Student: How does a small binder grip a surface where exposed hydrocarbon is mixed with amides, charges and backbone groups that need polar partners? The target is a flowering-plant KHG/KDPG aldolase.

Target sequence: MLVAAAQLPLPASQPRRRDPPHPQKALAAILRSRFIACLRAKDAETARQAAHAAVRGGVSVLEIVMSTPGVLEIVEDLRRSYPSLTFGVGTVLNADDAKKAITAGAQFLMSPGTVMEILRDLEESEVLYIPGVLTPTEVISARDAGAEVVKVYPVSVMGGEMYMSALKKPFPLLPMVASQGITIGSIKSYMEAGASAVVLSDAIFDKQLIGERNFIGISALANQATLQASKSGR

Starting binder: NPDEPLFGGKITKKEYVELYMKFMKKLEELGLDSEEDAIRGNKIIQKYIEKRYNIDDNLSEEDLADAAFAASLLEQ

The two are predicted to dock like this:
């Protein structure tokens, strides 16, 4: 994709599409990071502190769930504070909320299931949509509707790594993000099962550390996750 | 679960958190508390953990120097 730069035998002077579209940029960031940190918090102040702590610990891709108080303002502020990182909004269940998240500057959106209106609306968009799936039929439906990546949710309660492996087998080329119940210690086994990335929620945003307001502890968990993910390739 | 084993049981989640927090506190005491300092510190503590707990045997000379710096602050 990026190899198609101007030094290749392409028509001269065409519309400049040398930069990758934003959806491919967000997807590349997710695949490079191998995990998405997923934040849900009870109030905006806690959400801001936890987000900054995760970033300081090394998180480069952060999803904040739509139900988090102040999520849209927080995403705007995070985009300004960390322009090189990748921020998205999760648990986006309808097209109206998707529009709000996009206006706030979200670079990707995630749903626990497939919202076809969002898939259609974002077909030509600069924002990546990651629909949720569980079964092979849902994978086929999302892919055929244009999804470039899917989220397998809720993976751990449905069998974890064994389910992930079985689901991935007929779809070797479609990137899949494993989501729900994943620990820092299980990143490697999910990648071996065929996940291209995992979602880490309570594994980073530990409820006891948040309750103690121990945000340096959150940074430590983020740091652990980045090290574990870096060792989980291949 | 603070006792969650990492890297095949070589270190627990709790032990990692404790070392990280101690190291970052030591950096702050040296006046190294900027965002850029935190980014460098994140890599340095990882190299210390990798060396001390035999997680990676292929550390470069630069990585070993980073691990030694962290050790000098953590193993007083």
């Amino acid at each position: 994709m990026l190899v198609a730069a101007a030094q290749l035998p392409l028509p001269a002077s065409q519309p400049r599409r040398r930069d990758p579209p934003h959806p491919q940029k967000a997807l590349a960031a997710i695949l490079r990071s191998r995990f998405i940190a997923c934040l849900r918090a009870k109030d905006a102040e806690t959400a801001r502190q936890a987000a900054h702590a995760a970033v300081r610990g090394g998180v480069s891709v952060l999803e904040i769930v739509m139900s988090t108080p102040g999520v849209l303002e927080i995403v705007e502020d995070l985009r300004r504070s960390y322009p090189s990182l990748t921020f998205g909004v999760g648990t986006v269940l309808n097209a109206d909320d998707a529009k709000k998240a996009i206006t706030a500057g979200a670079q990707f959106l995630m749903s626990p299931g497939t919202v076809m209106e969002i898939l259609r609306d974002l077909e030509e968009s600069e924002v990546l949509y990651i629909p949720g799936v569980l079964t092979p039929t849902e994978v086929i439906s999302a892919r055929d509707a244009g999804a470039e990546v899917v989220k397998v949710y809720p993976v751990s309660v449905m069998g974890g790594e064994m389910y992930m492996s079985a689901l991935k087998k007929p779809f070797p080329l479609l990137p899949m993000v494993a989501s729900q119940g994943i620990t820092i210690g299980s990143i490697k086994s999910y990648m071996e099962a065929g996940a291209s990335a995992v979602v880490l929620s309570d594994a980073i945003f530990d409820k006891q550390l948040i309750g103690e307001r121990n945000f340096i502890g959150i940074s430590a968990l983020a740091n652990q996750a980045t090290l574990q993910a870096s060792k989980s390739g291949r | 679960n603070p006792d969650e084993p990492l890297f095949g049981g070589k270190i627990t989640k709790k032990e990692y958190v404790e070392l990280y927090m101690k190291f970052m506190k030591k950096l702050e005491e040296l006046g190294l508390d900027s965002e850029e300092d935190a980014i460098r510190g994140n890599k340095i503590i990882q190299k210390y953990i990798e060396k001390r707990y035999n997680i990676d045997d292929n550390l470069s000379e630069e990585d070993l120097a980073d691990a030694a710096f962290a050790a000098s602050l953590l193993e007083q």

Tutor: It has to cover the nonpolar patches while replacing the hydrogen bonds that polar groups lose when water leaves. All structures and binding effects here are computational predictions, not measurements. Each trial edits the binder and is compared with the baseline, the best design so far.

Student: Describe the predicted binding consequence of N42H or two.

Tutor: Steep decline. In binder helix 2, histidine keeps asparagine's hydrogen bonds to the target's R56 and N223 and its contact with G57. Elsewhere, binder E35 gains polar partners and V17 leaves target L221. These contacts hardly explain the drop, though the ring may be too bulky.

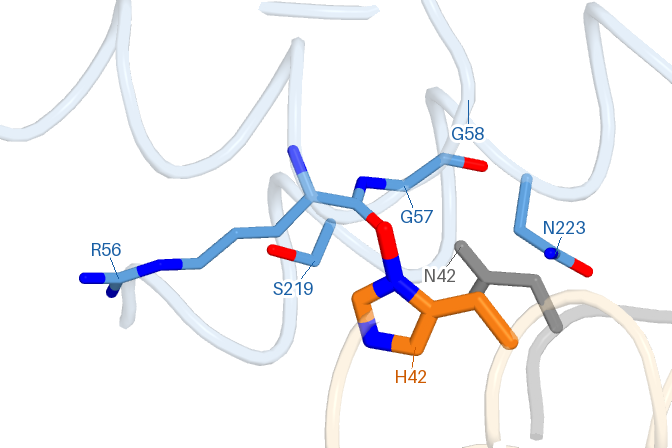
N42H near target R56, G57 and N223, with the old side chain gray, the new one orange and target residues blue. Here and below, any dashes link polar atoms that lie close in one sampled model; the description keeps to bonds found in a majority of the models.

Student: Does E4V reduce predicted affinity?

Tutor: Yes, it does. In the binder's opening loop, glutamate hydrogen-bonds to target T183 and the G185 backbone. Valine makes no lasting contact, and its hydrocarbon may suit this polar spot poorly. Binder K47 also comes near the like-charged target K231.

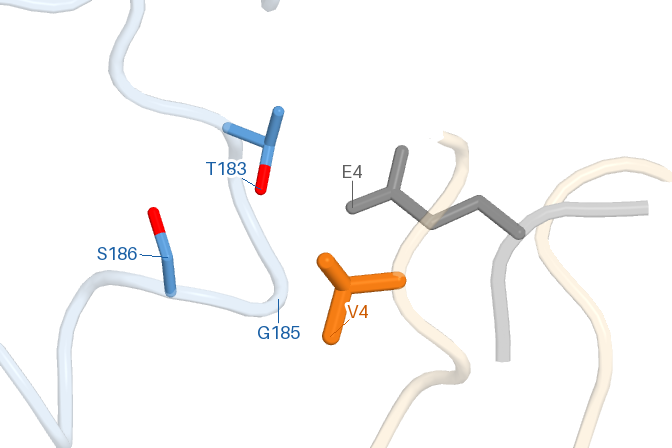
E4V near target T183, G185 and S186, with the old binder laid onto the new pose.

Student: True or false: M21E strengthens predicted binding.

Tutor: False; it gets much weaker. Methionine in binder helix 1 rests against target I216, whereas glutamate only grazes that area. A carboxylate is probably a poor cover for a nonpolar side chain. The baseline stays.

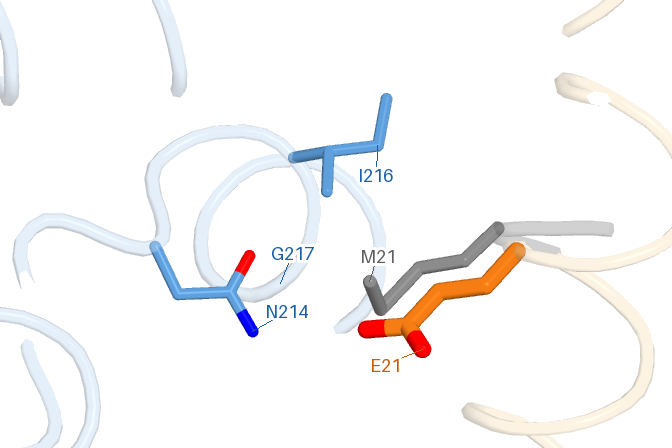
M21E near target N214, I216 and G217.

Student: Is predicted binding preserved, improved or reduced following L6I, Y16H and E35T?

Tutor: Sharply reduced. Binder I6 still touches target Q224, and T35 hydrogen-bonds to target R56. In helix 1, H16 keeps tyrosine's bond to target N223 but no longer reaches L227. Binder Q46 also loses its bonds to target N223 and T226. No single edit can be blamed.

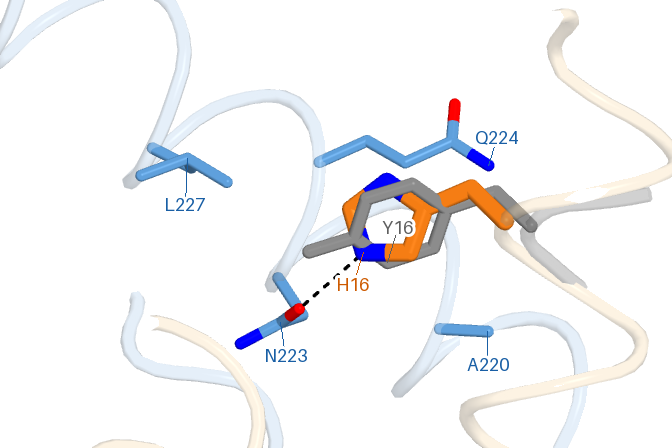
Y16H near target N223, Q224 and L227.

Student: What is the predicted consequence of E4L?

Tutor: Decline. Like valine, leucine gives up the bonds to target T183 and G185 and finds no stable partner. A longer nonpolar side chain seems no better suited.

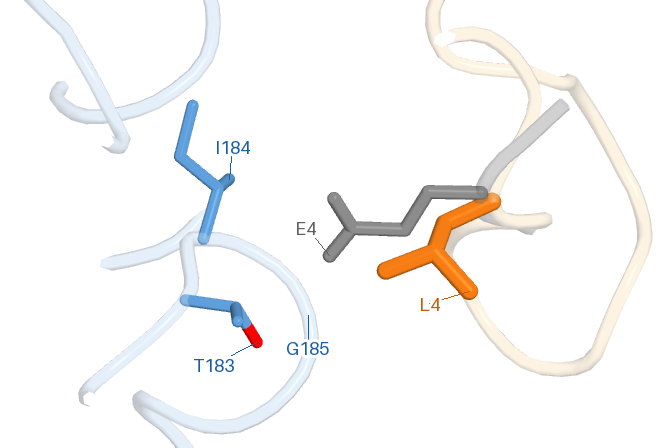
E4L near target T183, I184 and G185.

Student: Does L6N lower the computed affinity?

Tutor: No, it raises it. Leucine in the opening loop lies against target Q224. Asparagine instead meets target I184 and hydrogen-bonds to the G185 backbone, which binder E4 releases. Its short amide plausibly anchors the loop in a way hydrocarbon cannot, even though binder K13 and Y16 lose some contact. L6N joins the baseline.

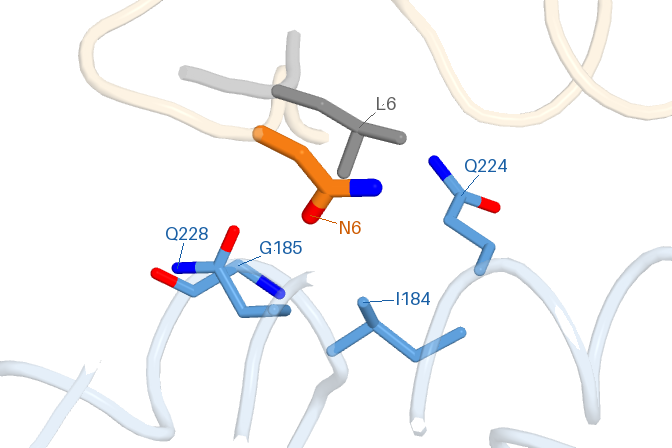
L6N near target I184, G185, Q224 and Q228.

Student: True or false: M21F, N42Q and I45V together strengthen predicted binding.

Tutor: False; it weakens greatly. Binder F21 keeps target I216 but loses N214. Q42 bonds to target N223 but drops the bond to the R56 backbone, and V45, like isoleucine, only brushes N223. A longer amide may fit position 42 badly, but the edits are not separated.

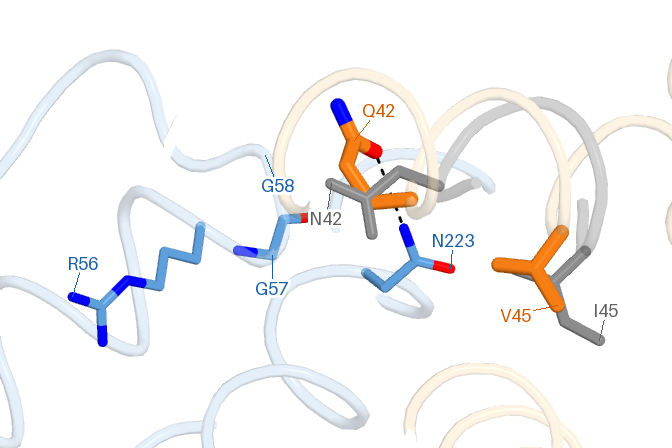
N42Q and I45V near target R56, G57 and N223.

Student: Is modelled binding preserved, improved or reduced following F7L?

Tutor: Preserved. Leucine covers target L227 and Q228 as phenylalanine does, and its backbone adds a hydrogen bond to Q228. This loop position apparently needs no aromatic ring. Without a clear gain, the baseline keeps F7.

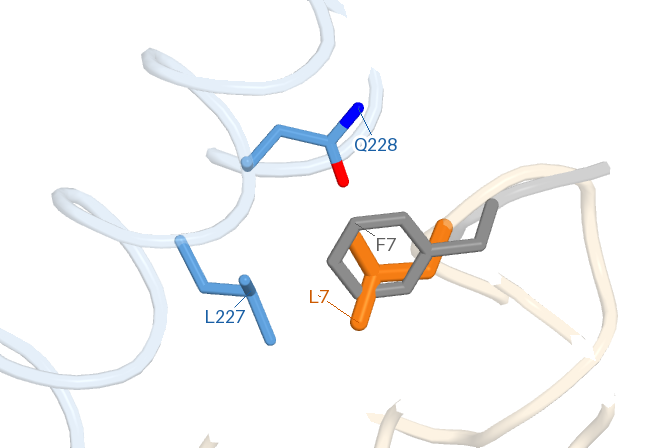
F7L near target L227 and Q228, with the old binder laid onto the new pose.

Student: Briefly, what is predicted for F7E, Y16M and N42G?

Tutor: A large decline. No reliable pose emerges, so the new contacts are unknown. The edits put a charge where the binder covers target L227, remove the hydroxyl that can bond to target N223, and strip the side chain beside target R56. Glycine also tends to loosen helices. Any of these could contribute.

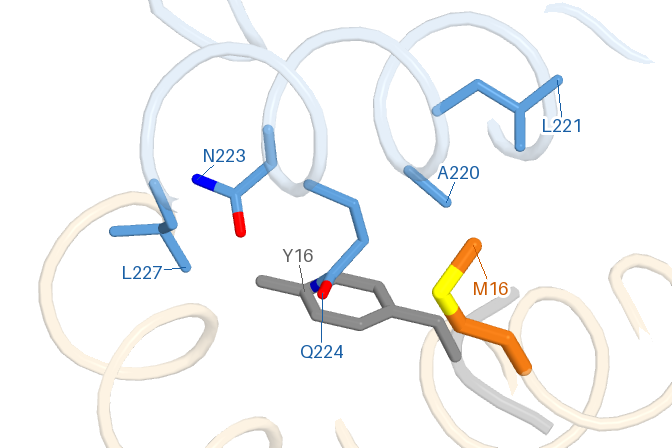
Y16M near target A220, N223, Q224 and L227.

Student: Do T12V, Y20H and M21L reduce predicted affinity?

Tutor: Yes, greatly, and again the pose is uncertain. In the baseline, binder T12 hardly reaches target Q224, but Y20 spans target I216, S219, A220 and N223, with M21 against N214 and I216. Disturbing that broad cover is a plausible cause, though unproven.

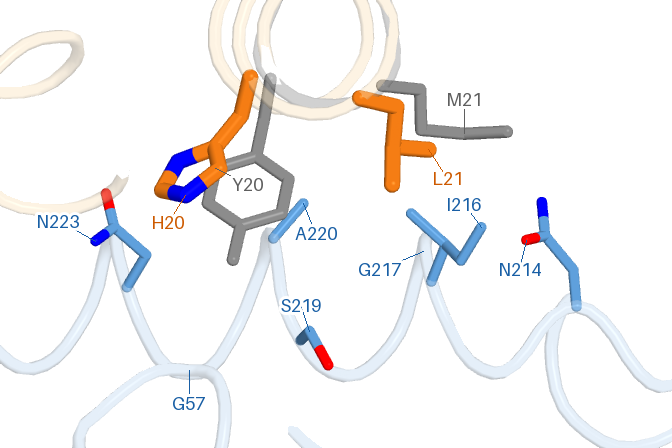
Y20H and M21L near target I216, S219, A220 and N223, with the variant laid onto the earlier design's pose.

Student: True or false: N6V strengthens computed binding.

Tutor: False; it falls steeply. Valine leaves target I184 and G185 for Q224, where leucine sits in the starting design, and binder E4 lets go of target T183. This supports the inference that position 6 benefits from a side chain able to hydrogen-bond.

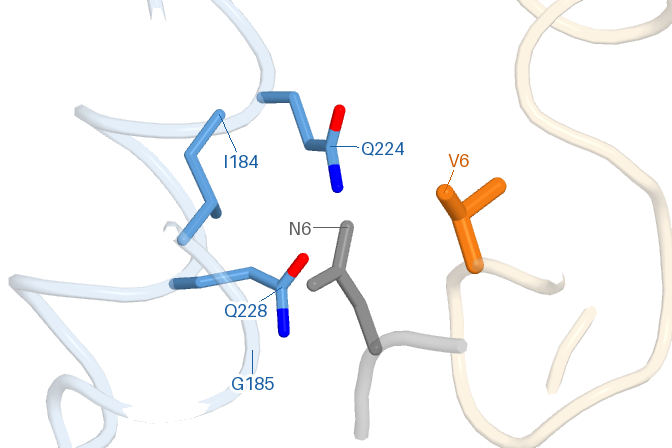
N6V near target I184, G185, Q224 and Q228.

Student: Is predicted binding preserved, improved or reduced following E4G, P5K and T12A?

Tutor: Preserved, and the baseline stays. Glycine loses the bond to target T183, while binder positions 5 and 12 remain peripheral. With binder N6 present, glutamate may be dispensable, unless the other edits compensate. The cost of valine and leucine at position 4 could therefore involve more than lost bonds.

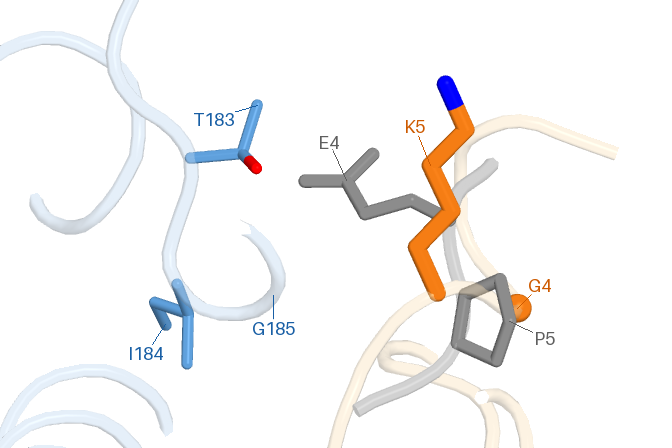
P5K and E4G near target T183, I184 and G185.

Student: What change is predicted for I45T?

Tutor: None. Both side chains in helix 2 merely skim target N223, which may be why polarity matters little here. Binder E4 also loses target T183 without evident cost. The edit is not kept.

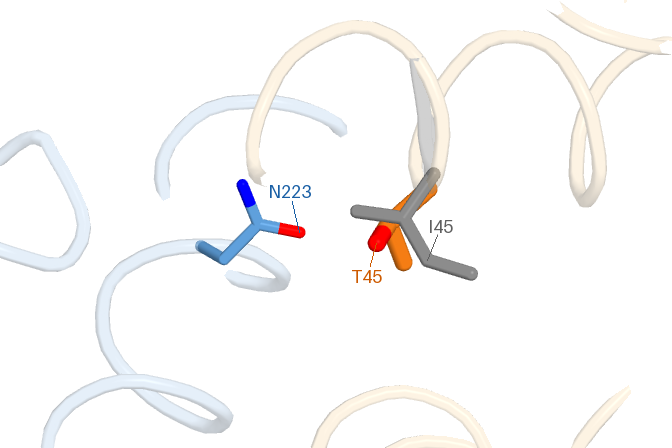
I45T near target N223.

Student: Do E4L, F7I and Q46M lower the expected affinity?

Tutor: Yes, they do. Binder L4 loses target T183, while I7 still covers L227 and Q228. In helix 2, M46 lies against target N223, T226 and L227 but lacks glutamine's bond to the N223 backbone. E4L is already unfavorable alone in the starting design, so Q46M's share is unclear.

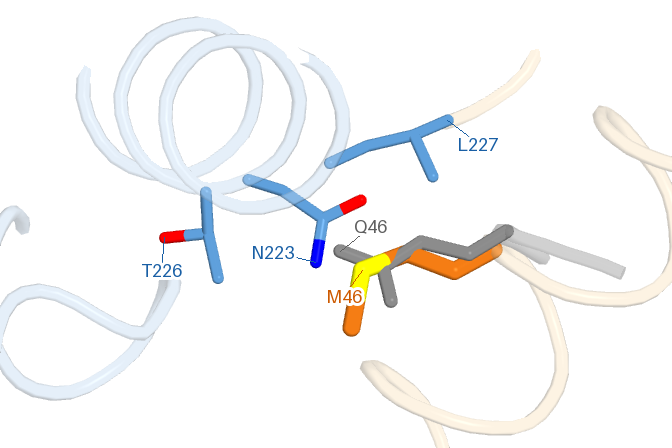
Q46M near target N223, T226 and L227.

Student: True or false: F7L, N42S and I45F strengthen predicted binding.

Tutor: True, it improves, and all three enter the baseline. Binder L7 again adds its backbone bond to target Q228. S42 keeps asparagine's contacts with target R56, G57 and N223, and F45 scarcely meets N223. Binder E35 gains a salt bridge to target R56 and a hydrogen bond to Y82.

Serine may let helix 2 settle better, but E35 makes those bonds in the unfavorable N42H variant too. F7L alone is neutral, which points toward the other two edits or the combination.

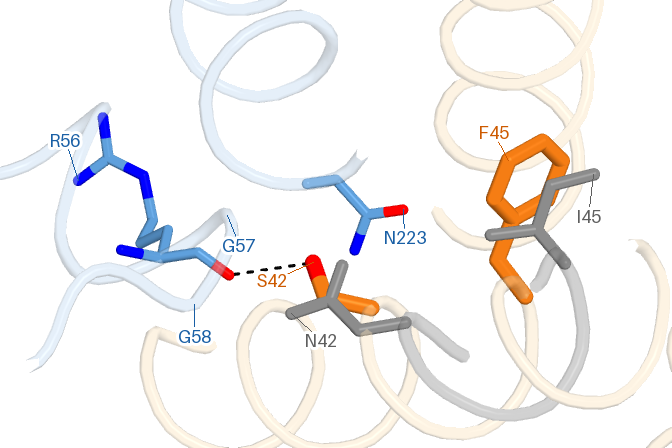
N42S and I45F near target R56, G57 and N223.

Student: Is predicted binding preserved, improved or reduced following V17W, Q46M and I55V?

Tutor: Reduced. In helix 1, W17 adds target L209 and G217 to valine's A220 and L221. M46 again lacks the bond to target N223, and loop residue V55 still touches target K231. Meanwhile binder N6 loses its bond to target G185, K13 leaves L221 and Y20 leaves I216. Tryptophan may displace its neighbors, but it is not tried alone.

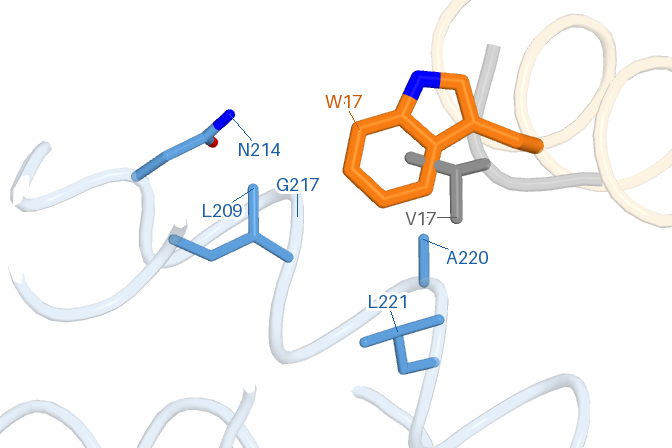
V17W near target L209, G217, A220 and L221.

Student: Which design is best overall?

Tutor: The one carrying L6N, F7L, N42S and I45F. It has a confidently modelled interface and is predicted to bind far better than the start.

Final binder: NPDEPNLGGKITKKEYVELYMKFMKKLEELGLDSEEDAIRGSKIFQKYIEKRYNIDDNLSEEDLADAAFAASLLEQ

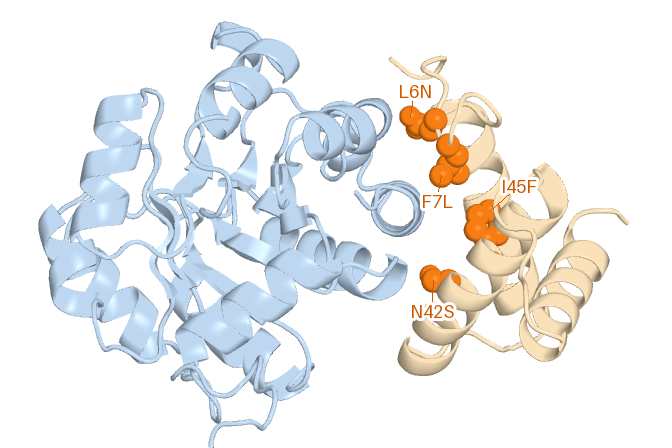
The final complex, with the target pale blue, the binder pale orange and side chains that differ from the start as orange spheres.

Student: What does this target want from a binder?

Tutor: The predictions favor nonpolar cover bordered by well-placed polar groups. Binder V17, Y20 and M21 cover the target helix around I216, A220 and L221, and leucine or phenylalanine at position 7 covers L227. Asparagine at position 6 bonds to the target's G185 backbone, the clearest gain from a single edit.

Binder Y16 and Q46 hydrogen-bond to target N223, while a small polar residue at position 42, serine or asparagine, reaches the target's R56 backbone. Salt bridges link binder K13 to target D206, E35 to R56, and both E50 and D56 to K231, though their individual worth is untested.

The predictions argue against valine or leucine at binder positions 4 and 6, glutamate at 21 and histidine at 42. Less certainly, since these edits come only in groups, they discourage replacing the tyrosines at 16 and 20, putting tryptophan at 17, or giving up the amide at 46.